The target is sirohydrochlorin cobaltochelatase from Pseudomonadota.

Target sequence: MPKTALILFAHGARDPDWAEPMRRVCAFVREQAPDRRVELAFLEFMTPELRECAELLLGEGFERIVVLPMFIARGGHLKRDVPLLLDELRRCHPQAQFELGAAVGEADSVVQAMARHALALVEG

Starting minibinder: STPEEESDRAIAAIAARLAELAAMKPEDLTQQDFDDLMKRILAALKNAPNDEHELILLILHIAFADLNYEWRKEMEERQ

Predicted complex (target, then binder):
């Protein structure tokens, strides 16, 4: 099995406080999977950006990088921008495997959590 | 009121404001409108009374970030 790392890929912002909820998510994932390499990278404004993070992992011997977009959906500009970033990484690093996961908002477990909350408001 | 009731009200207010921003014409919005909502979301996350409320607020945080990014890119294209 290829040496695999997970990148949680989030929006950045100029305000550093923006990242704290995503850093908490990353910490929680690391706690649940202590044997898995998990990193948080940003689309813009904050370091590491996706390319920087991916290249660091490749330099450490990782062969497969799974990118999970921390997005509700990939609409509009995200639908174009994110695949272009991965295509550039694949071109620059043809020996590595780059997988782009579905946006986190499309996951059944996230949809079910939203549904469960809505039902709790009605039923108590 | 209880912490759960306070968090429910914060969630509703954040969701309503997010919907309002999504419905407005891009040229009628500023980065300040988004920054103000960001601060409200971050404050609500600090005060989340349990994991269920925190999860909903994290979903709103991500939805907000999607909207802000798309708005900025739309404005860049119009310049």
């Amino acid at each position: 099995m290829p040496k695999t790392a997970l990148i949680l890929f989030a929006h950045g912002a100029r305000d550093p406080d923006w990242a704290e909820p995503m850093r908490r998510v990353c910490a929680f994932v690391r706690e649940q999977a202590p044997d898995r390499r998990v990193e948080l990278a940003f689309l813009e404004f904050m370091t590491p950006e996706l390319r920087e993070c991916a290249e660091l992992l490749l330099g450490e011997g990782f062969e497969r990088i799974v990118v999970l977009p921390m997005f509700i959906a990939r609409g509009g500009h995200l639908k174009r921008d994110v695949p272009l970033l991965l295509d550039e990484l694949r071109r620059c690093h043809p020996q590595a495997q780059f997988e782009l996961g579905a946006a986190v908002g499309e996951a059944d477990s996230v949809v079910q959590a939203m549904a469960r909350h809505a039902l709790a408001l009605v039923e108590g | 009121s209880t912490p759960e009731e306070e968090s429910d009200r914060a969630i509703a207010a954040i969701a309503a404001r997010l919907a309002e921003l999504a419905a407005m014409k891009p040229e009628d919005l500023t980065q300040q409108d988004f920054d103000d909502l960001m601060k409200r979301i971050l404050a609500a996350l600090k005060n989340a009374p349990n994991d269920e409320h925190e999860l909903i607020l994290l979903i709103l945080h991500i939805a907000f970030a999607d909207l802000n990014y798309e708005w900025r890119k739309e404005m860049e294209e119009r310049q």

All structures and binding effects described here come from computation, not measurement.

## Mutant 1: A65E

A65, on the binder's third helix, rests against the target's H11 and W18. With A65E, computed binding goes down sharply, so the starting design remains the baseline. The glutamate keeps contact with H11 but loses W18. A carboxylate is probably costly to bury beside these rings, where it would have to give up much of its water.

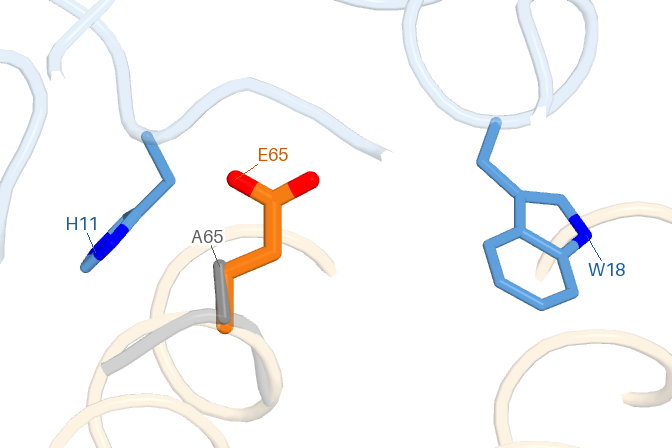
A65E beside H11 and W18, with the old side chain in gray, the new one in orange and target residues in blue. Throughout, dashed lines are the polar contacts of just the one model drawn; the text goes by what most predictions agree on, which may be fewer bonds.

## Mutant 2: L58W

Binder L58, also on helix 3, lies against the target's helical residues P21 and V25. The L58W mutant is predicted to bind worse. Tryptophan keeps both neighbors and reaches target M22 and M70 as well, but touching more is not the same as fitting better. The rigid indole may crowd a space that leucine fills comfortably.

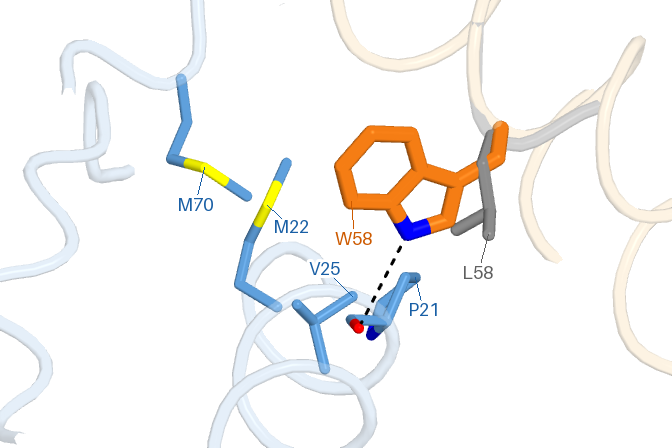
L58W with target P21, M22, V25 and M70.

## Mutant 3: Y69L

Y69 on helix 3 nestles among target H11, L43, E44, H77 and L78 and hydrogen-bonds to D81. Y69L is far less likely to bind, by the model. No reliable bound arrangement emerges, so the leucine's contacts cannot be described. Presumably the site needs the broad ring, the hydroxyl or both, and leucine offers neither.

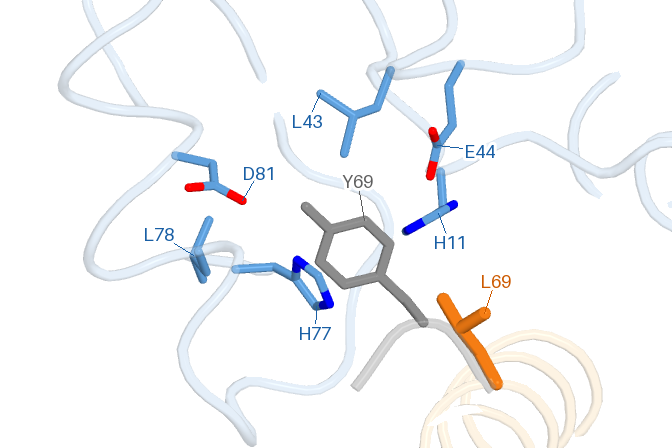
Y69L with target H11, L43, E44, H77, L78 and D81.

## Mutant 4: L42F

From the binder's second helix, L42 meets target D17, W18 and P21. Computed binding drops with L42F. The phenylalanine touches the same residues, so the contacts alone do not explain the loss, though a flat ring may follow this surface less well than leucine does.

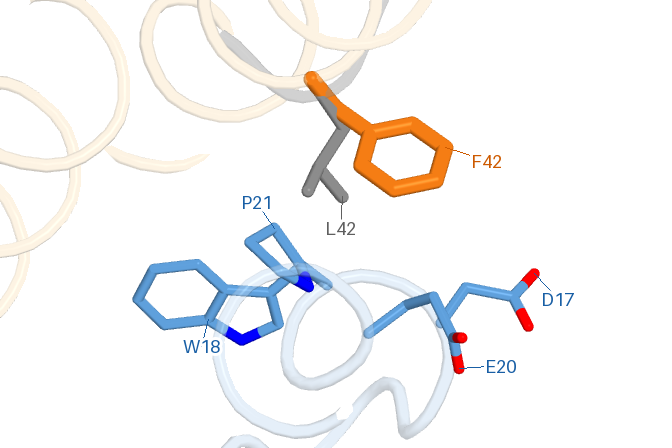
L42F with target D17, W18, E20 and P21.

## Mutant 5: A63I

A63 on helix 3 sits against I72 in a target loop. A63I is predicted to bind more weakly. Isoleucine still touches I72 and finds no new partner. There may be little room for a larger side chain, and beta-branched residues are also less comfortable in a helix than alanine.

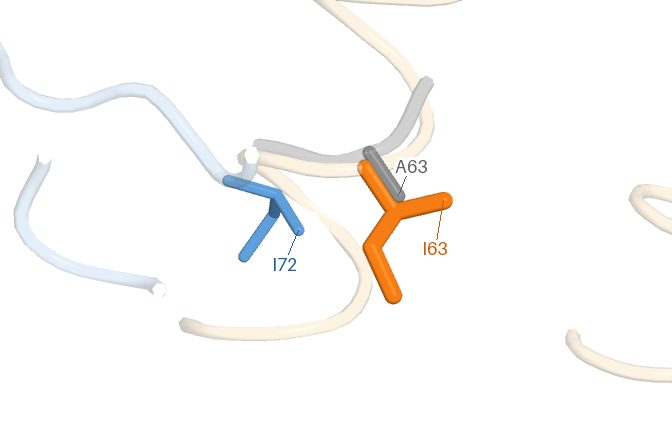
A63I beside target I72.

## Mutant 6: D8V

D8, on the binder's first helix, only grazes target H117 and L121. D8V leaves computed binding about the same and is not kept. Valine makes no consistent contact with the target. Elsewhere, binder I59 loses target V110 and binder F64 loses target W18, at no evident net cost.

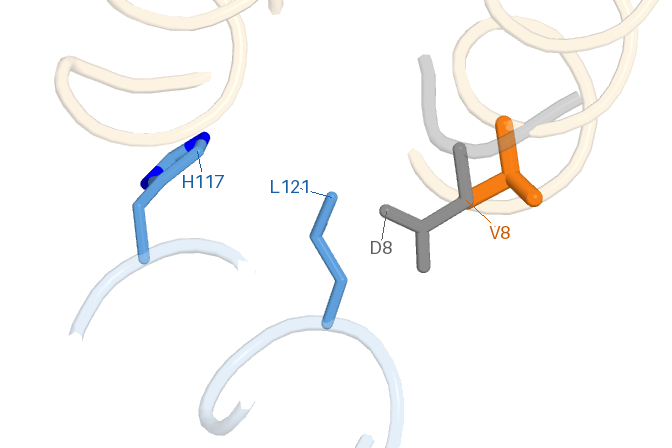
D8V near target H117 and L121.

## Mutant 7: I56A

I56, early in helix 3, leans on the target's H117. By the model, I56A is less likely to bind. Alanine has no lasting contact with the target, which suggests that the nonpolar bulk of isoleucine is needed to reach and cover the histidine ring.

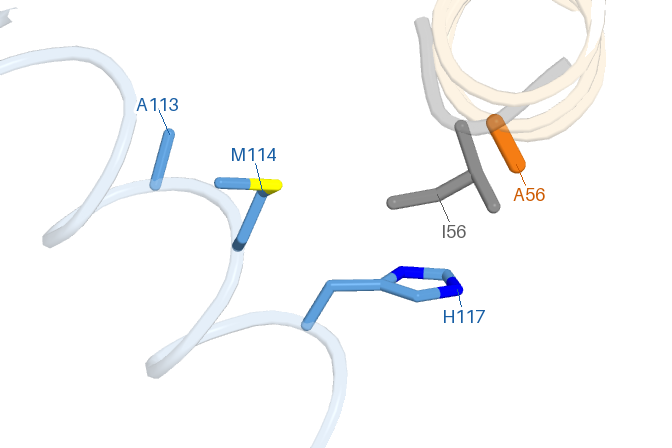
I56A with target A113, M114 and H117.

## Mutant 8: D8N

D8N replaces the binder aspartate that brushes target H117 and L121 with its neutral amide. Predicted binding is essentially unchanged, and the baseline keeps D8. Like valine, asparagine finds no stable partner on the target. The position seems too peripheral for charge or polarity to matter much.

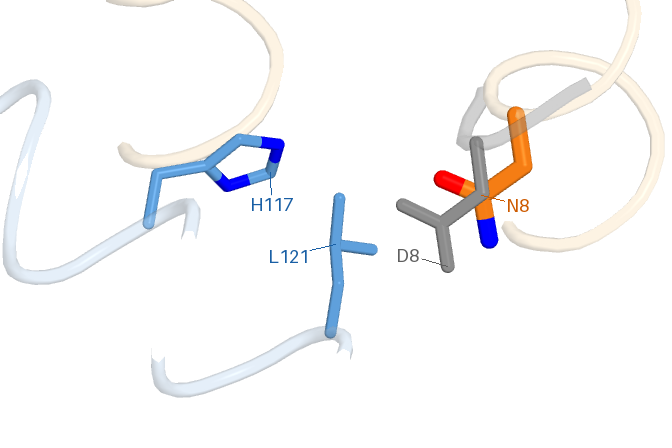
D8N near target H117 and L121.

## Mutant 9: I56T

I56T puts a smaller, polar, still beta-branched residue where binder I56 lies against target H117. Computed binding goes down. Threonine does form a hydrogen bond to H117, but that apparently fails to repay the lost packing. Together with the alanine result, this points to a need for a substantial nonpolar side chain.

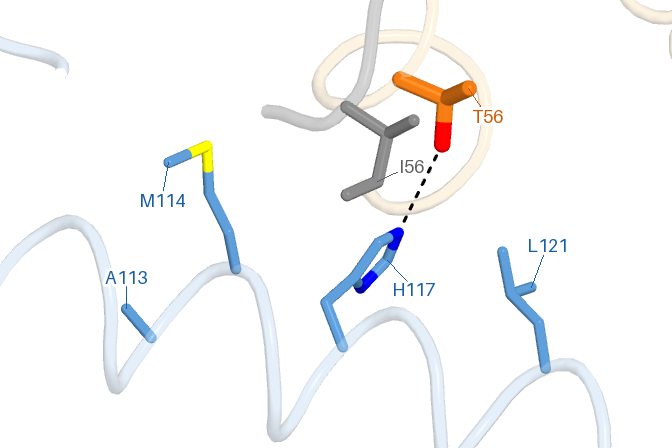
I56T with target A113, M114, H117 and L121.

## Mutant 10: L45E

L45 on helix 2 touches the target's P21. The L45E mutant is predicted to bind about as well as the baseline and is not carried forward.

The glutamate only skims P21, and contacts shift around it. Binder I41, D66 and E70 pick up target W18, A73 and G75, respectively, while binder L42 and L58 lose P21 and binder I62 loses M70. These changes may offset one another, and position 45 is probably exposed enough to leave a charge in water.

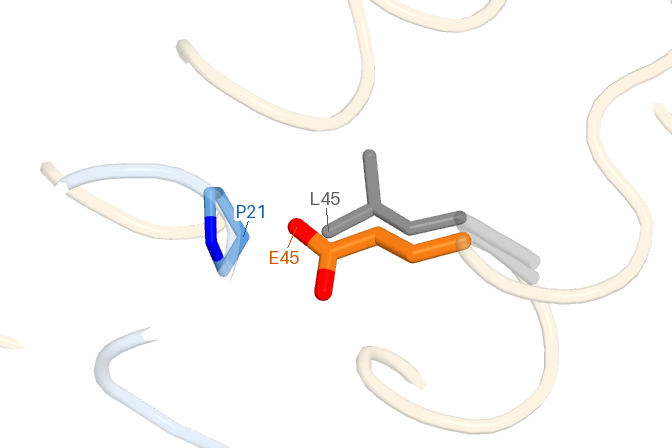
L45E beside target P21.

## Mutant 11: I62L

I62, in the middle of helix 3, sits in a hydrophobic patch formed by target M22, M70, F71 and I72. I62L is predicted to bind much more tightly and becomes the new baseline.

Leucine keeps M22, M70 and I72 but loses F71. Binder I59 gains target I72, while binder L58 and E70 lose target P21 and G76, respectively. These contacts do not account for so large a gain. The two side chains are isomers, so shape is the likely cause: branching one carbon farther from the backbone may suit both the patch and the binder's helix.

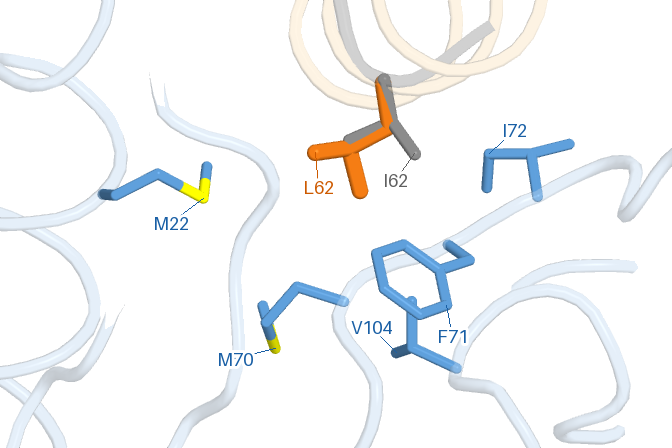
I62L with target M22, M70, F71, I72 and V104.

## Mutant 12: E70T

In the I62L baseline, E70 on helix 3 lies against target G75 and H77, hydrogen-bonding to the H77 side chain and to the backbone of H77 and L78. E70T is predicted to bind worse. Threonine makes only glancing contact with H77, and the hydrogen bonds are gone. It is probably too short to stand in for a carboxylate that can accept bonds from backbone amides.

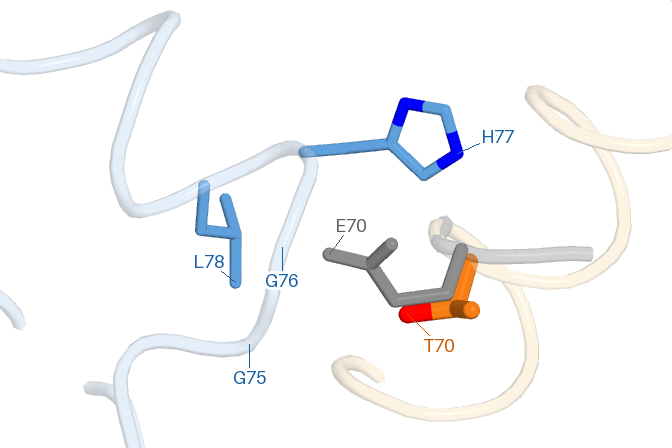
E70T with target G75, G76, H77 and L78.

## Mutant 13: H61E

H61 on helix 3 contacts target W18 and P21 and hydrogen-bonds to both the backbone and the side chain of W18. Computed binding falls steeply with H61E. Glutamate still touches both residues, and binder L42 picks up W18, but the hydrogen bonds disappear. Unlike histidine, a carboxylate cannot donate to a backbone carbonyl, so the substitution probably leaves an unsatisfied charge against a largely nonpolar surface.

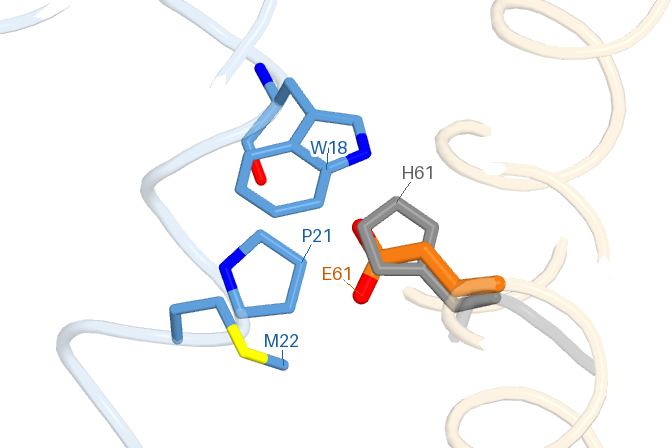
H61E with target W18, P21 and M22.

## Mutant 14: A65M

A65M lengthens the binder alanine that sits against target H11 and W18. The mutant is predicted to bind better, and the baseline becomes I62L+A65M.

Methionine keeps both neighbors. Binder L58 gains target P21 and V25, and binder E70 regains target G76. In exchange, binder M38 loses target D15, binder I59 loses target I72, and binder H61 gives up its bond to the W18 side chain. A flexible, nonpolar chain likely fills the space by the rings more fully than alanine. That suggests glutamate's problem here is its charge rather than its length.

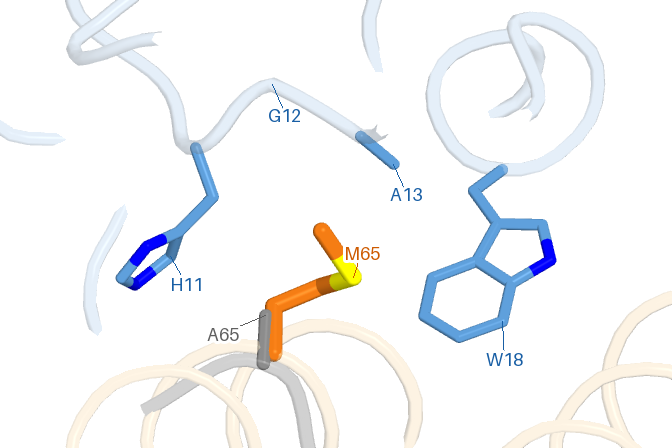
A65M with target H11, G12, A13 and W18.

## Mutant 15: M38Q

M38 on helix 2 rests on the target's W18. By the model, M38Q is much less likely to bind. Glutamine still reaches W18, but binder I11, I56 and L58 lose target H117, A113 and P21, respectively. The amide is probably a poorer partner for the indole than methionine's thioether, and the distant losses hint that the whole binder sits differently.

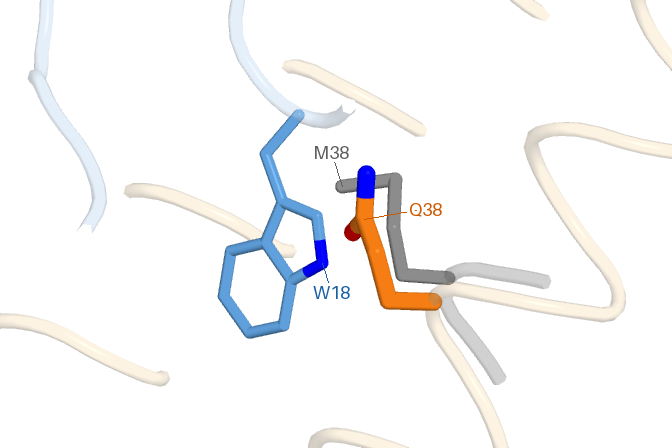
M38Q beside target W18.

## Mutant 16: F34E

F34, also on helix 2, makes only marginal contact with target W18. Computed binding hardly moves with F34E, and the baseline stays as it is. Glutamate's contact with W18 is just as slight, while binder I59 gains target I72 and binder L42 loses target D17. A charge near this tryptophan seems tolerable when it stays at the rim.

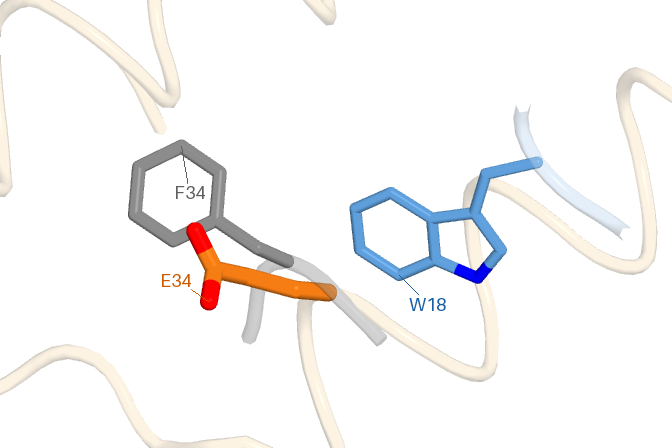
F34E near target W18.

## Mutant 17: R72K

R72, late in helix 3, forms a salt bridge with target E44 and lies against F45. R72K is predicted to bind far more weakly and is dropped. Despite keeping the charge, lysine loses the salt bridge and scarcely reaches F45, and binder I56 loses target A113. Arginine's longer reach and flat guanidinium group probably let it serve the carboxylate and the aromatic ring at once.

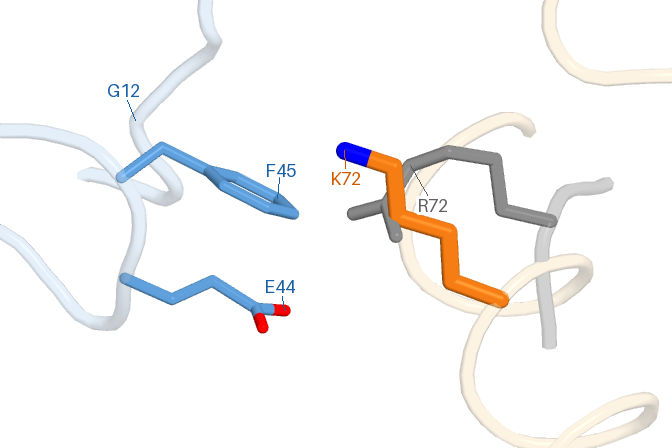
R72K with target G12, E44 and F45.

## What the target wants

The best design is I62L+A65M, which is predicted to bind far better than the starting minibinder and has a confidently modelled interface.

Final sequence: STPEEESDRAIAAIAARLAELAAMKPEDLTQQDFDDLMKRILAALKNAPNDEHELILLILHLAFMDLNYEWRKEMEERQ

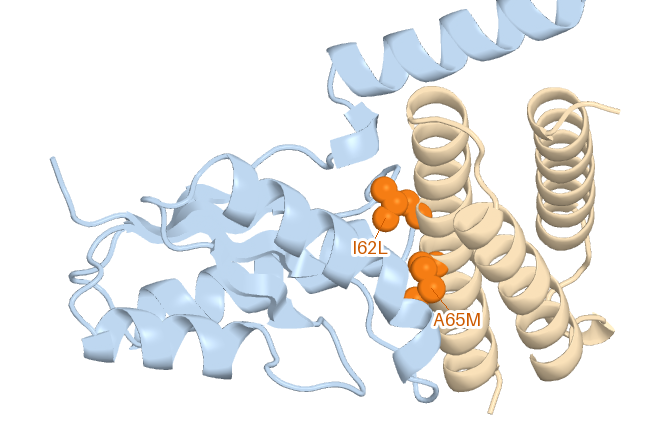
The final complex, with the target in pale blue, the binder in pale orange and the side chains that differ from the start as orange spheres.

Binder helix 3 carries most of the interface, with support from helix 2. The predictions favor well-fitted nonpolar side chains along it: leucine at 62 against target M22, M70 and I72, methionine at 65 against H11 and W18, and isoleucine at 56 against H117. They also favor leucine at 58 by target P21 and V25 and a small residue at 63 by I72. On helix 2, they favor methionine at 38 against target W18 and leucine at 42 against D17 and P21.

The polar positions appear to need specific geometry. The predictions favor binder H61 for its bond to the target's W18 backbone, Y69 for its broad contacts and bond to D81, E70 for the H77 and L78 backbone, and R72 for E44 and F45.

They argue against acidic residues at 61 or 65, a polar amide at 38, extra bulk at 42, 58 or 63, and shorter side chains at 56, 69, 70 or 72, even when the charge is conserved. Binder positions 8, 34 and 45 tolerate the substitutions tried, with no predicted gain.